An antibody Fv against a DksA/TraR zinc finger protein

The surface covered by this binder was mostly helical, with a short stretch of adjoining loop, and mixed exposed leucines and aromatic rings with many charged side chains. It belongs to a DksA/TraR C4-type zinc finger domain-containing protein from the Patescibacteria group. Every structure and outcome described here was predicted by a model, and none was tested in the laboratory.

Target: MLKDVEKQELRKLLIDERDRIEKELRAFTSETPGSVGGHETLMPPNEKELNPEDQASQEEQYFRLKSLENILEQRLKEILRALSRIDSESFGNCENCNKEIPWQRLKVNPAAATCINCAE

Starting Fv: VH: QVQLQESGAEVMKPGASVKISCKATGYIFIRNYMEWVKQRPGHGLEWIGEIEPENGETYYNEKFKGKATFTADTSSNTAYMQLSSLTSEDSAVYYCARRYLYIDYWGQGTTLTVSS VL: DIELTQSPATLSVTPGDSVSLSCRASQSVEFNLHWYQQKSHESPRLLIKYINALMSGIPSRFSGSGSGTDFTLSINSVETEDFGMYFCQQLESKPYTFGGGTKLEIK

This is the structural model for those sequences.
Amino acid sequence: MLKDVEKQELRKLLIDERDRIEKELRAFTSETPGSVGGHETLMPPNEKELNPEDQASQEEQYFRLKSLENILEQRLKEILRALSRIDSESFGNCENCNKEIPWQRLKVNPAAATCINCAE
Amino acid sequence: QVQLQESGAEVMKPGASVKISCKATGYIFIRNYMEWVKQRPGHGLEWIGEIEPENGETYYNEKFKGKATFTADTSSNTAYMQLSSLTSEDSAVYYCARRYLYIDYWGQGTTLTVSS
Amino acid sequence: DIELTQSPATLSVTPGDSVSLSCRASQSVEFNLHWYQQKSHESPRLLIKYINALMSGIPSRFSGSGSGTDFTLSINSVETEDFGMYFCQQLESKPYTFGGGTKLEIK
């Protein structure tokens, strides 16, 4: 039941966030590691050259940053799915209970697919 | 600049094997999948499979299991595809292509001709 | 396997015409539908990712639309440089698959 103007506003928000996340994810996969996830951070730990204490610390950092990458990828998937459905009549309805998602929730999270009661 | 440089054209006899190389420059080799794609004249594109260079994991289209074998050399940033037991149906152009979330860069293609 | 069926197989047009190329998937590919252009004797070139997101440097006369199983690549006012093959591709489910292609040729 979203108006065309509201759908256009949500589309812009979704596109803007998609572009930001893709930029962050490219930093994880490029040779230009000026951001949080630079390529050296995402390489497997070097197990042969470190004492046990340094090896454990390097392994913790690697898995923490892999977790961040996975979070960003999951968010990107949510955004892409919302963009693929934004022109459908059911966009803006909770996919679980089919009730309208409140506008204030959609303004804060344009990719919301569920109402607050159905959200995890 | 992302670039994928494949090895040159090959002319082979039936029953032989060939190994096509794909040297990657301009990006982090181990953080991106390498895809392999076959194109025959007058036919579309066929996905052969992929390799994840970070851990060496491969996935093959069932149609190409036993035909294609992928390897990667992380010290030279080069991916390889070996095609075995060649027949005339293996005559095609073969591409390597980089994939993170989508396939965005392609090699120039390697033409393989298998003739008796 | 997800089959992608492209139609028409060949589309003959005059520069300046507007055209639509169809890609239909045998099951939902959600957002993982991408479009490639391949000119004669060249490698494929990614035009559009995720149904409708133009790659950098692709002219705005190209656009994508669709959802789930039915997708369209549109070219508004075809230019002579646009003639060639167009393929759709899905990355939703392995094995990844391509459509059979649509040849865009001069009338």

Numbering runs sequentially along each chain, without a standard antibody scheme. Binder residues carry VH or VL, and unprefixed residues are the target's. Each mutant was compared with the reference, the best design up to then.

The first mutant combined VH I30V in CDR-H1 with VL Y50R in CDR-L2. The isoleucine had rested on M43 and the tyrosine on L80. The predicted verdict was strongly destabilizing for binding. No reliable pose emerged, so there were no new contacts to inspect. Weakening both hydrophobic contacts may have been responsible.

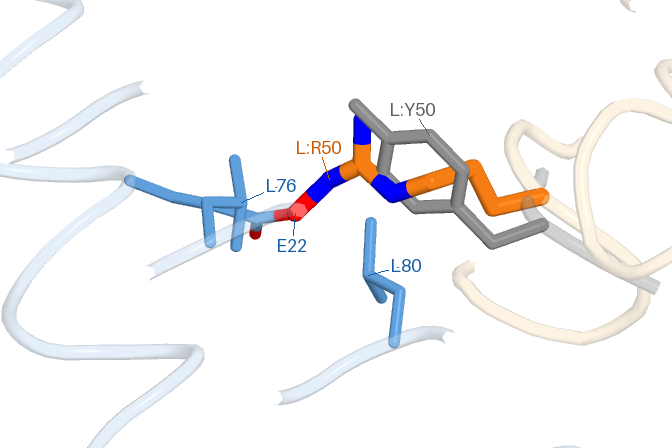
VL Y50R near target E22, L76 and L80, with the old side chain gray, the new one orange and target residues blue. These views use one predicted model apiece and draw its polar contacts as dashes; the description keeps to bonds found in a majority of the models.

Next came VH Y27G with VL F31V. The CDR-H1 tyrosine had only grazed T29 and E31, whereas the CDR-L1 phenylalanine lay across K77, L80 and R81. The modelled grip on the target loosened. Glycine still grazed the same residues, but valine lost K77, and VH Y100 lost its hydrogen bond to E73 despite added packing nearby. Valine was probably too short to replace the ring, though glycine may also have unsettled its loop.

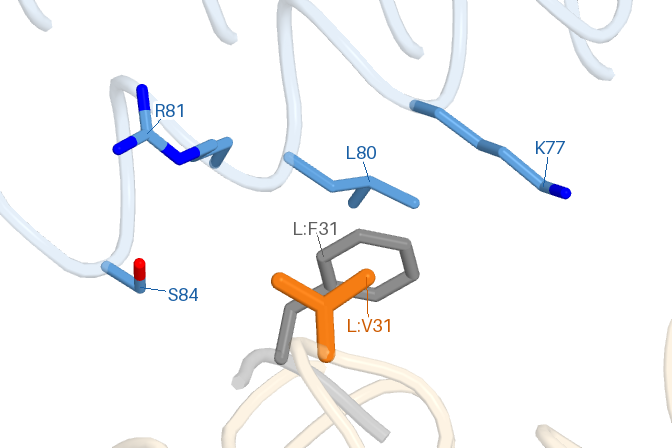
VL F31V beside target K77, L80, R81 and S84.

VL A53Q changed a CDR-L2 alanine that brushed R18, and its partner, VL Y96W, changed a CDR-L3 tyrosine with no lasting target contact. With both made, binding was expected to be poorer. Glutamine gained a hydrogen bond to R18, VH Y100 gained packing on E73, and tryptophan stayed clear of the target. These contacts did not explain the decline.

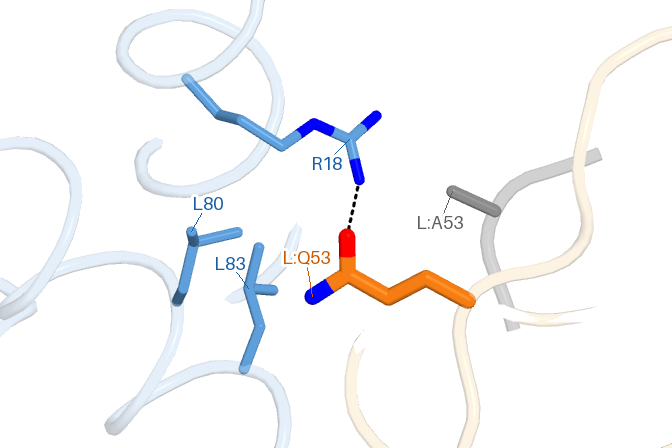
VL A53Q beside target R18, L80 and L83.

VH R31L was paired with VL K49E. The CDR-H1 arginine had touched T29 and L42 and formed a salt bridge with E69, while sitting near the similarly charged K66. The framework lysine had bridged to E22, close to R26. This mutant was a weaker predicted binder than the reference. Leucine kept only L42, and glutamate faced the negative E22. Repulsion there and reduced contact at VH 31 were both plausible causes.

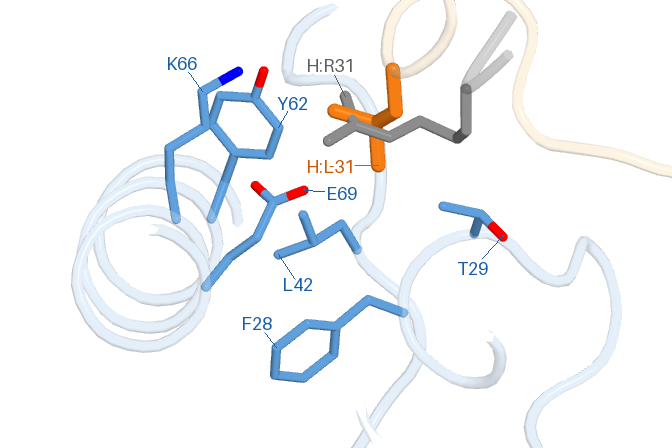
VH R31L among target F28, T29, L42, Y62, K66 and E69.

Consider VH Y100S together with VL Y50R. In CDR-H3, VH Y100 had lain against L25 and T29 and hydrogen bonded to E69 and E73, while VL Y50 covered L80. Computed affinity was lowered. The Fv adopted a different pose, with serine at K77 and arginine hydrogen bonding to T29 and forming salt bridges with E69 and E73. Those new bonds apparently could not make up for the original fit of the tyrosines.

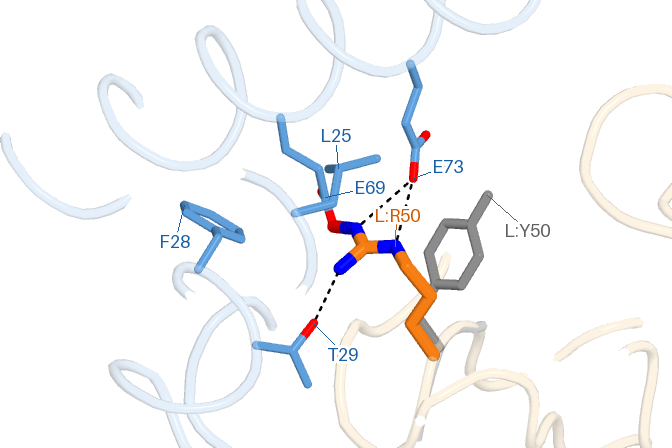
VL Y50R with target L25, T29, E69 and E73, the old binder superimposed on the new pose.

Another mutant joined VH Y27R, at the tyrosine skimming T29 and E31, to VH Y100N, at the tyrosine spanning L25, T29, E69 and E73. The prediction was severely destabilizing for binding, and the model could not place the Fv with confidence. Asparagine can hydrogen bond but lacks tyrosine's reach and broad face, a likely handicap, although the arginine may have contributed.

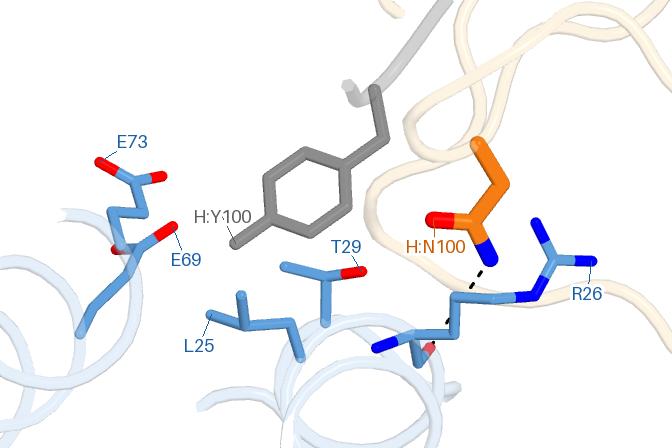
VH Y100N near target L25, R26, T29, E69 and E73.

VH Y100L and VL F31K replaced the ring over L25 and T29 and the ring over K77, L80 and R81. The predicted grip slackened. The pose changed again, carrying leucine to E73, L76, K77 and L80 and leaving lysine without a stable contact. Leucine could not supply tyrosine's hydrogen bonds, and lysine was probably unwelcome beside the positive K77 and R81.

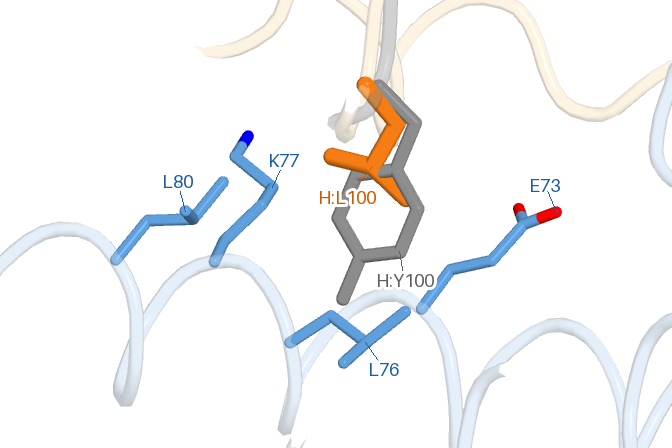
VH Y100L with target E73, L76, K77 and L80, the old binder superimposed on the new pose.

VH G26Y enlarged a CDR-H1 glycine that just reached E31, while VH Y100M replaced the tyrosine bonded to E69 and E73. Given these mutations, the model expected much poorer binding. It found no dependable pose. Methionine offers neither a ring nor a hydroxyl, and a bulky replacement for glycine may have strained the loop.

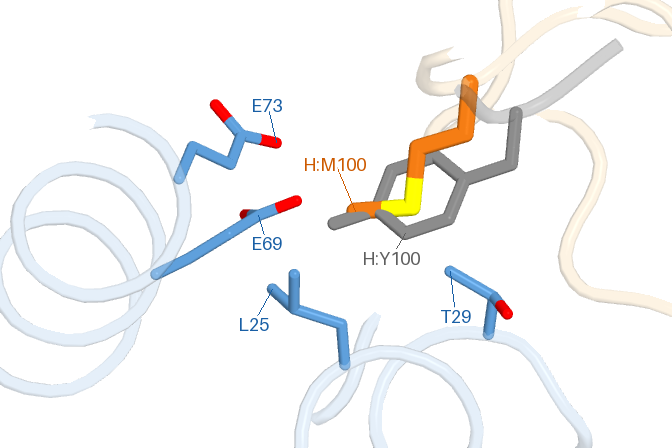
VH Y100M near target L25, T29, E69 and E73.

VH G26V altered that same glycine at the edge of E31, and VL F31L the phenylalanine on K77, L80 and R81. As a variant of the reference, this was a far weaker predicted binder, again without a trustworthy pose. Valine tolerates fewer backbone shapes than glycine, and leucine lacks a flat face, so either could have been at fault.

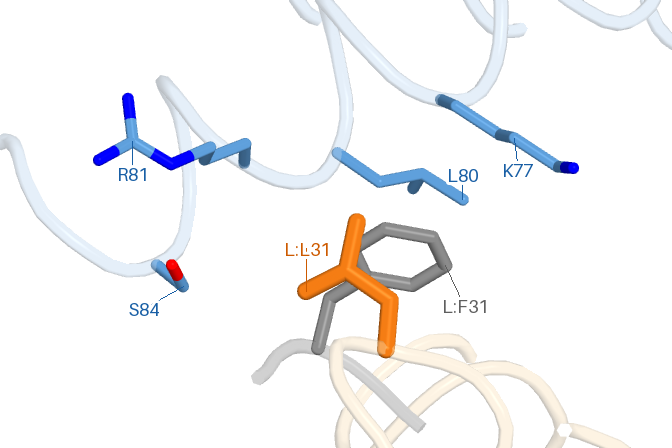
VL F31L near target K77, L80, R81 and S84.

Now take VH R31W with VL K49R. The old VH arginine had contacted T29, L42 and E69 near K66, and the old VL lysine had paired with E22. Predicted affinity was raised, and this mutant became the reference. Tryptophan settled against F28, T29, P44, Y62 and K66, while arginine preserved the E22 salt bridge despite approaching R18. VH I28 lost contact with S30. Filling an aromatic patch and removing a positive charge near K66 probably outweighed the lost E69 salt bridge, though neither mutation was tried alone.

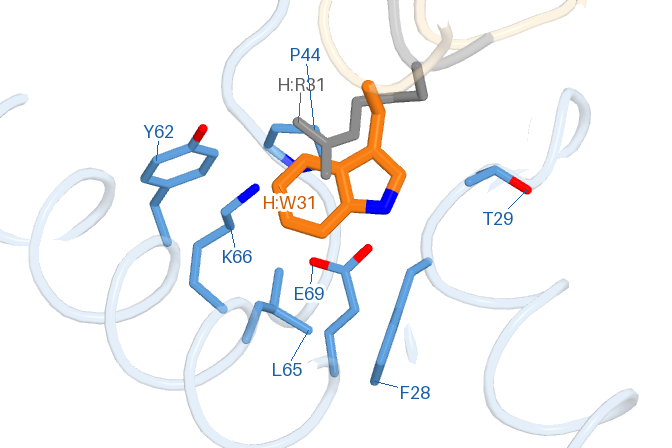
VH R31W among target F28, T29, P44, Y62, L65, K66 and E69.

To this reference were added VH I28R and VH E54F. The CDR-H1 isoleucine now lay against M43, and the CDR-H2 glutamate hydrogen bonded to Y62. The computed verdict was stabilizing for binding, and both mutations were carried forward. Arginine lay along T29 and S30, with a main-chain hydrogen bond to T29, and phenylalanine leaned on Y62. VH W31 gave up T29 but gained L65 and a hydrogen bond to E69, while VH Y100 traded its E73 bond for one to the L25 backbone. A fuller aromatic cluster around Y62 may have helped, but the credit could not be divided.

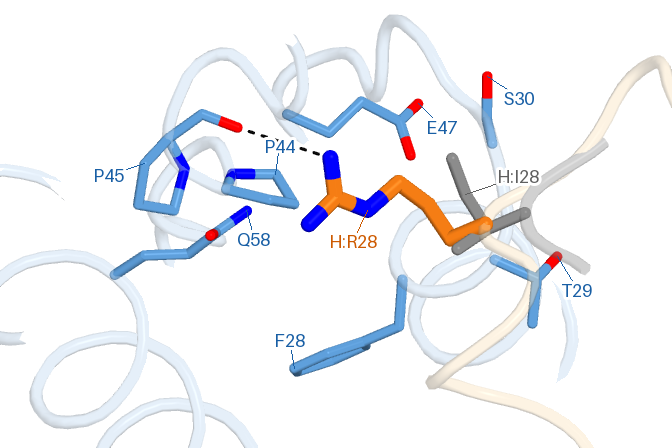
VH I28R near target F28, T29, S30, P44 and P45.

The following mutant carried VH N32T, at a CDR-H1 asparagine resting on T29, and VL R49Q, at the arginine paired with E22 near R18. Its modelled hold on the target loosened. Threonine made only glancing contact with T29, as did glutamine with E22. Losing the salt bridge was a likely cost, consistent with VL K49E, and thinner packing on T29 may have added to it.

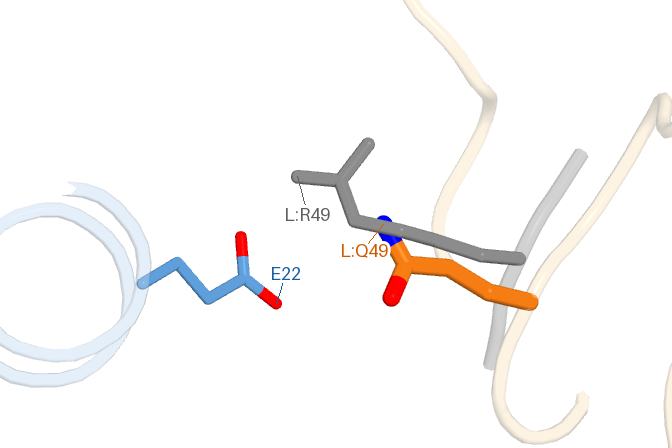
VL R49Q beside target E22.

VH Y27D changed the tyrosine grazing T29 and E31, and VH L101F the CDR-H3 leucine lying on L25 and E73. With this pair, binding was predicted to be comparable, and the reference was retained. Both new residues kept the old contacts. Elsewhere, VH Y102 gained a hydrogen bond and VH D104 a salt bridge, both with R26. These brought no net benefit, perhaps because exposed polar groups must give up water to pair.

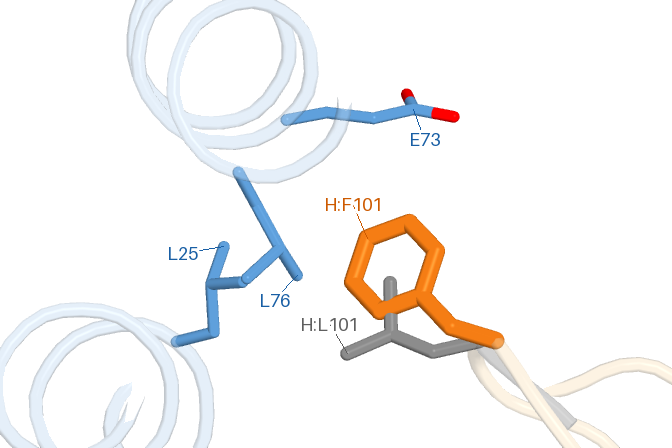
VH L101F beside target L25, E73 and L76.

VH Y27Q, again at the tyrosine bordering T29 and E31, was combined with VL Y50D, at the tyrosine covering L80. The result was a weaker binder than the reference in the model. Glutamine made a hydrogen bond to E31 involving the backbone. Aspartate still touched L80 but brought a negative charge near E22. Like arginine before it, it seemed a poor substitute for a ring against leucine.

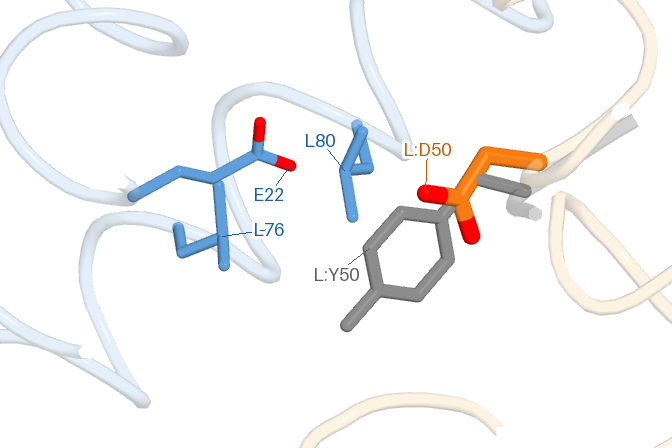
VL Y50D near target E22, L76 and L80.

The best design overall therefore carried VH I28R, VH R31W, VH E54F and VL K49R. It was predicted to bind far better than the starting Fv, with a confidently modelled interface.

Final Fv: VH: QVQLQESGAEVMKPGASVKISCKATGYRFIWNYMEWVKQRPGHGLEWIGEIEPFNGETYYNEKFKGKATFTADTSSNTAYMQLSSLTSEDSAVYYCARRYLYIDYWGQGTTLTVSS VL: DIELTQSPATLSVTPGDSVSLSCRASQSVEFNLHWYQQKSHESPRLLIRYINALMSGIPSRFSGSGSGTDFTLSINSVETEDFGMYFCQQLESKPYTFGGGTKLEIK

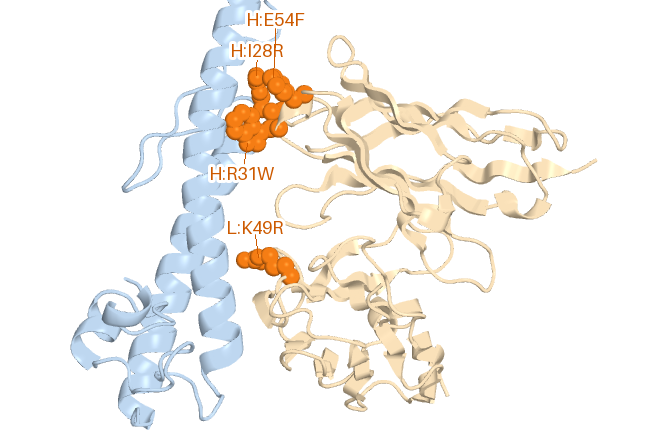
The final complex, with the target pale blue, the binder pale orange and side chains that differ from the start shown as orange spheres.

Because mutations always came in pairs, the preferences at single positions remain inferences. The predictions favored aromatic side chains along the target's helices: tryptophan at VH 31 against F28, Y62, L65 and K66, phenylalanine at VH 54 on Y62, and tyrosine at VH 100 over L25 and T29, with the tryptophan and tyrosine also hydrogen bonding to E69. VL F31 and VL Y50 covered the patch around L80, and VH 101 accepted leucine or phenylalanine.

Around these rings, the predictions favored a positive residue at VL 49 for E22, with VH R28 and VH N32 against T29 and VL E30 paired with R81. They argued against giving up the rings at VH 100, VL 31 or VL 50, placing negative charge near E22, or enlarging VH G26. An extra hydrogen bond or salt bridge was not enough to promise better predicted binding.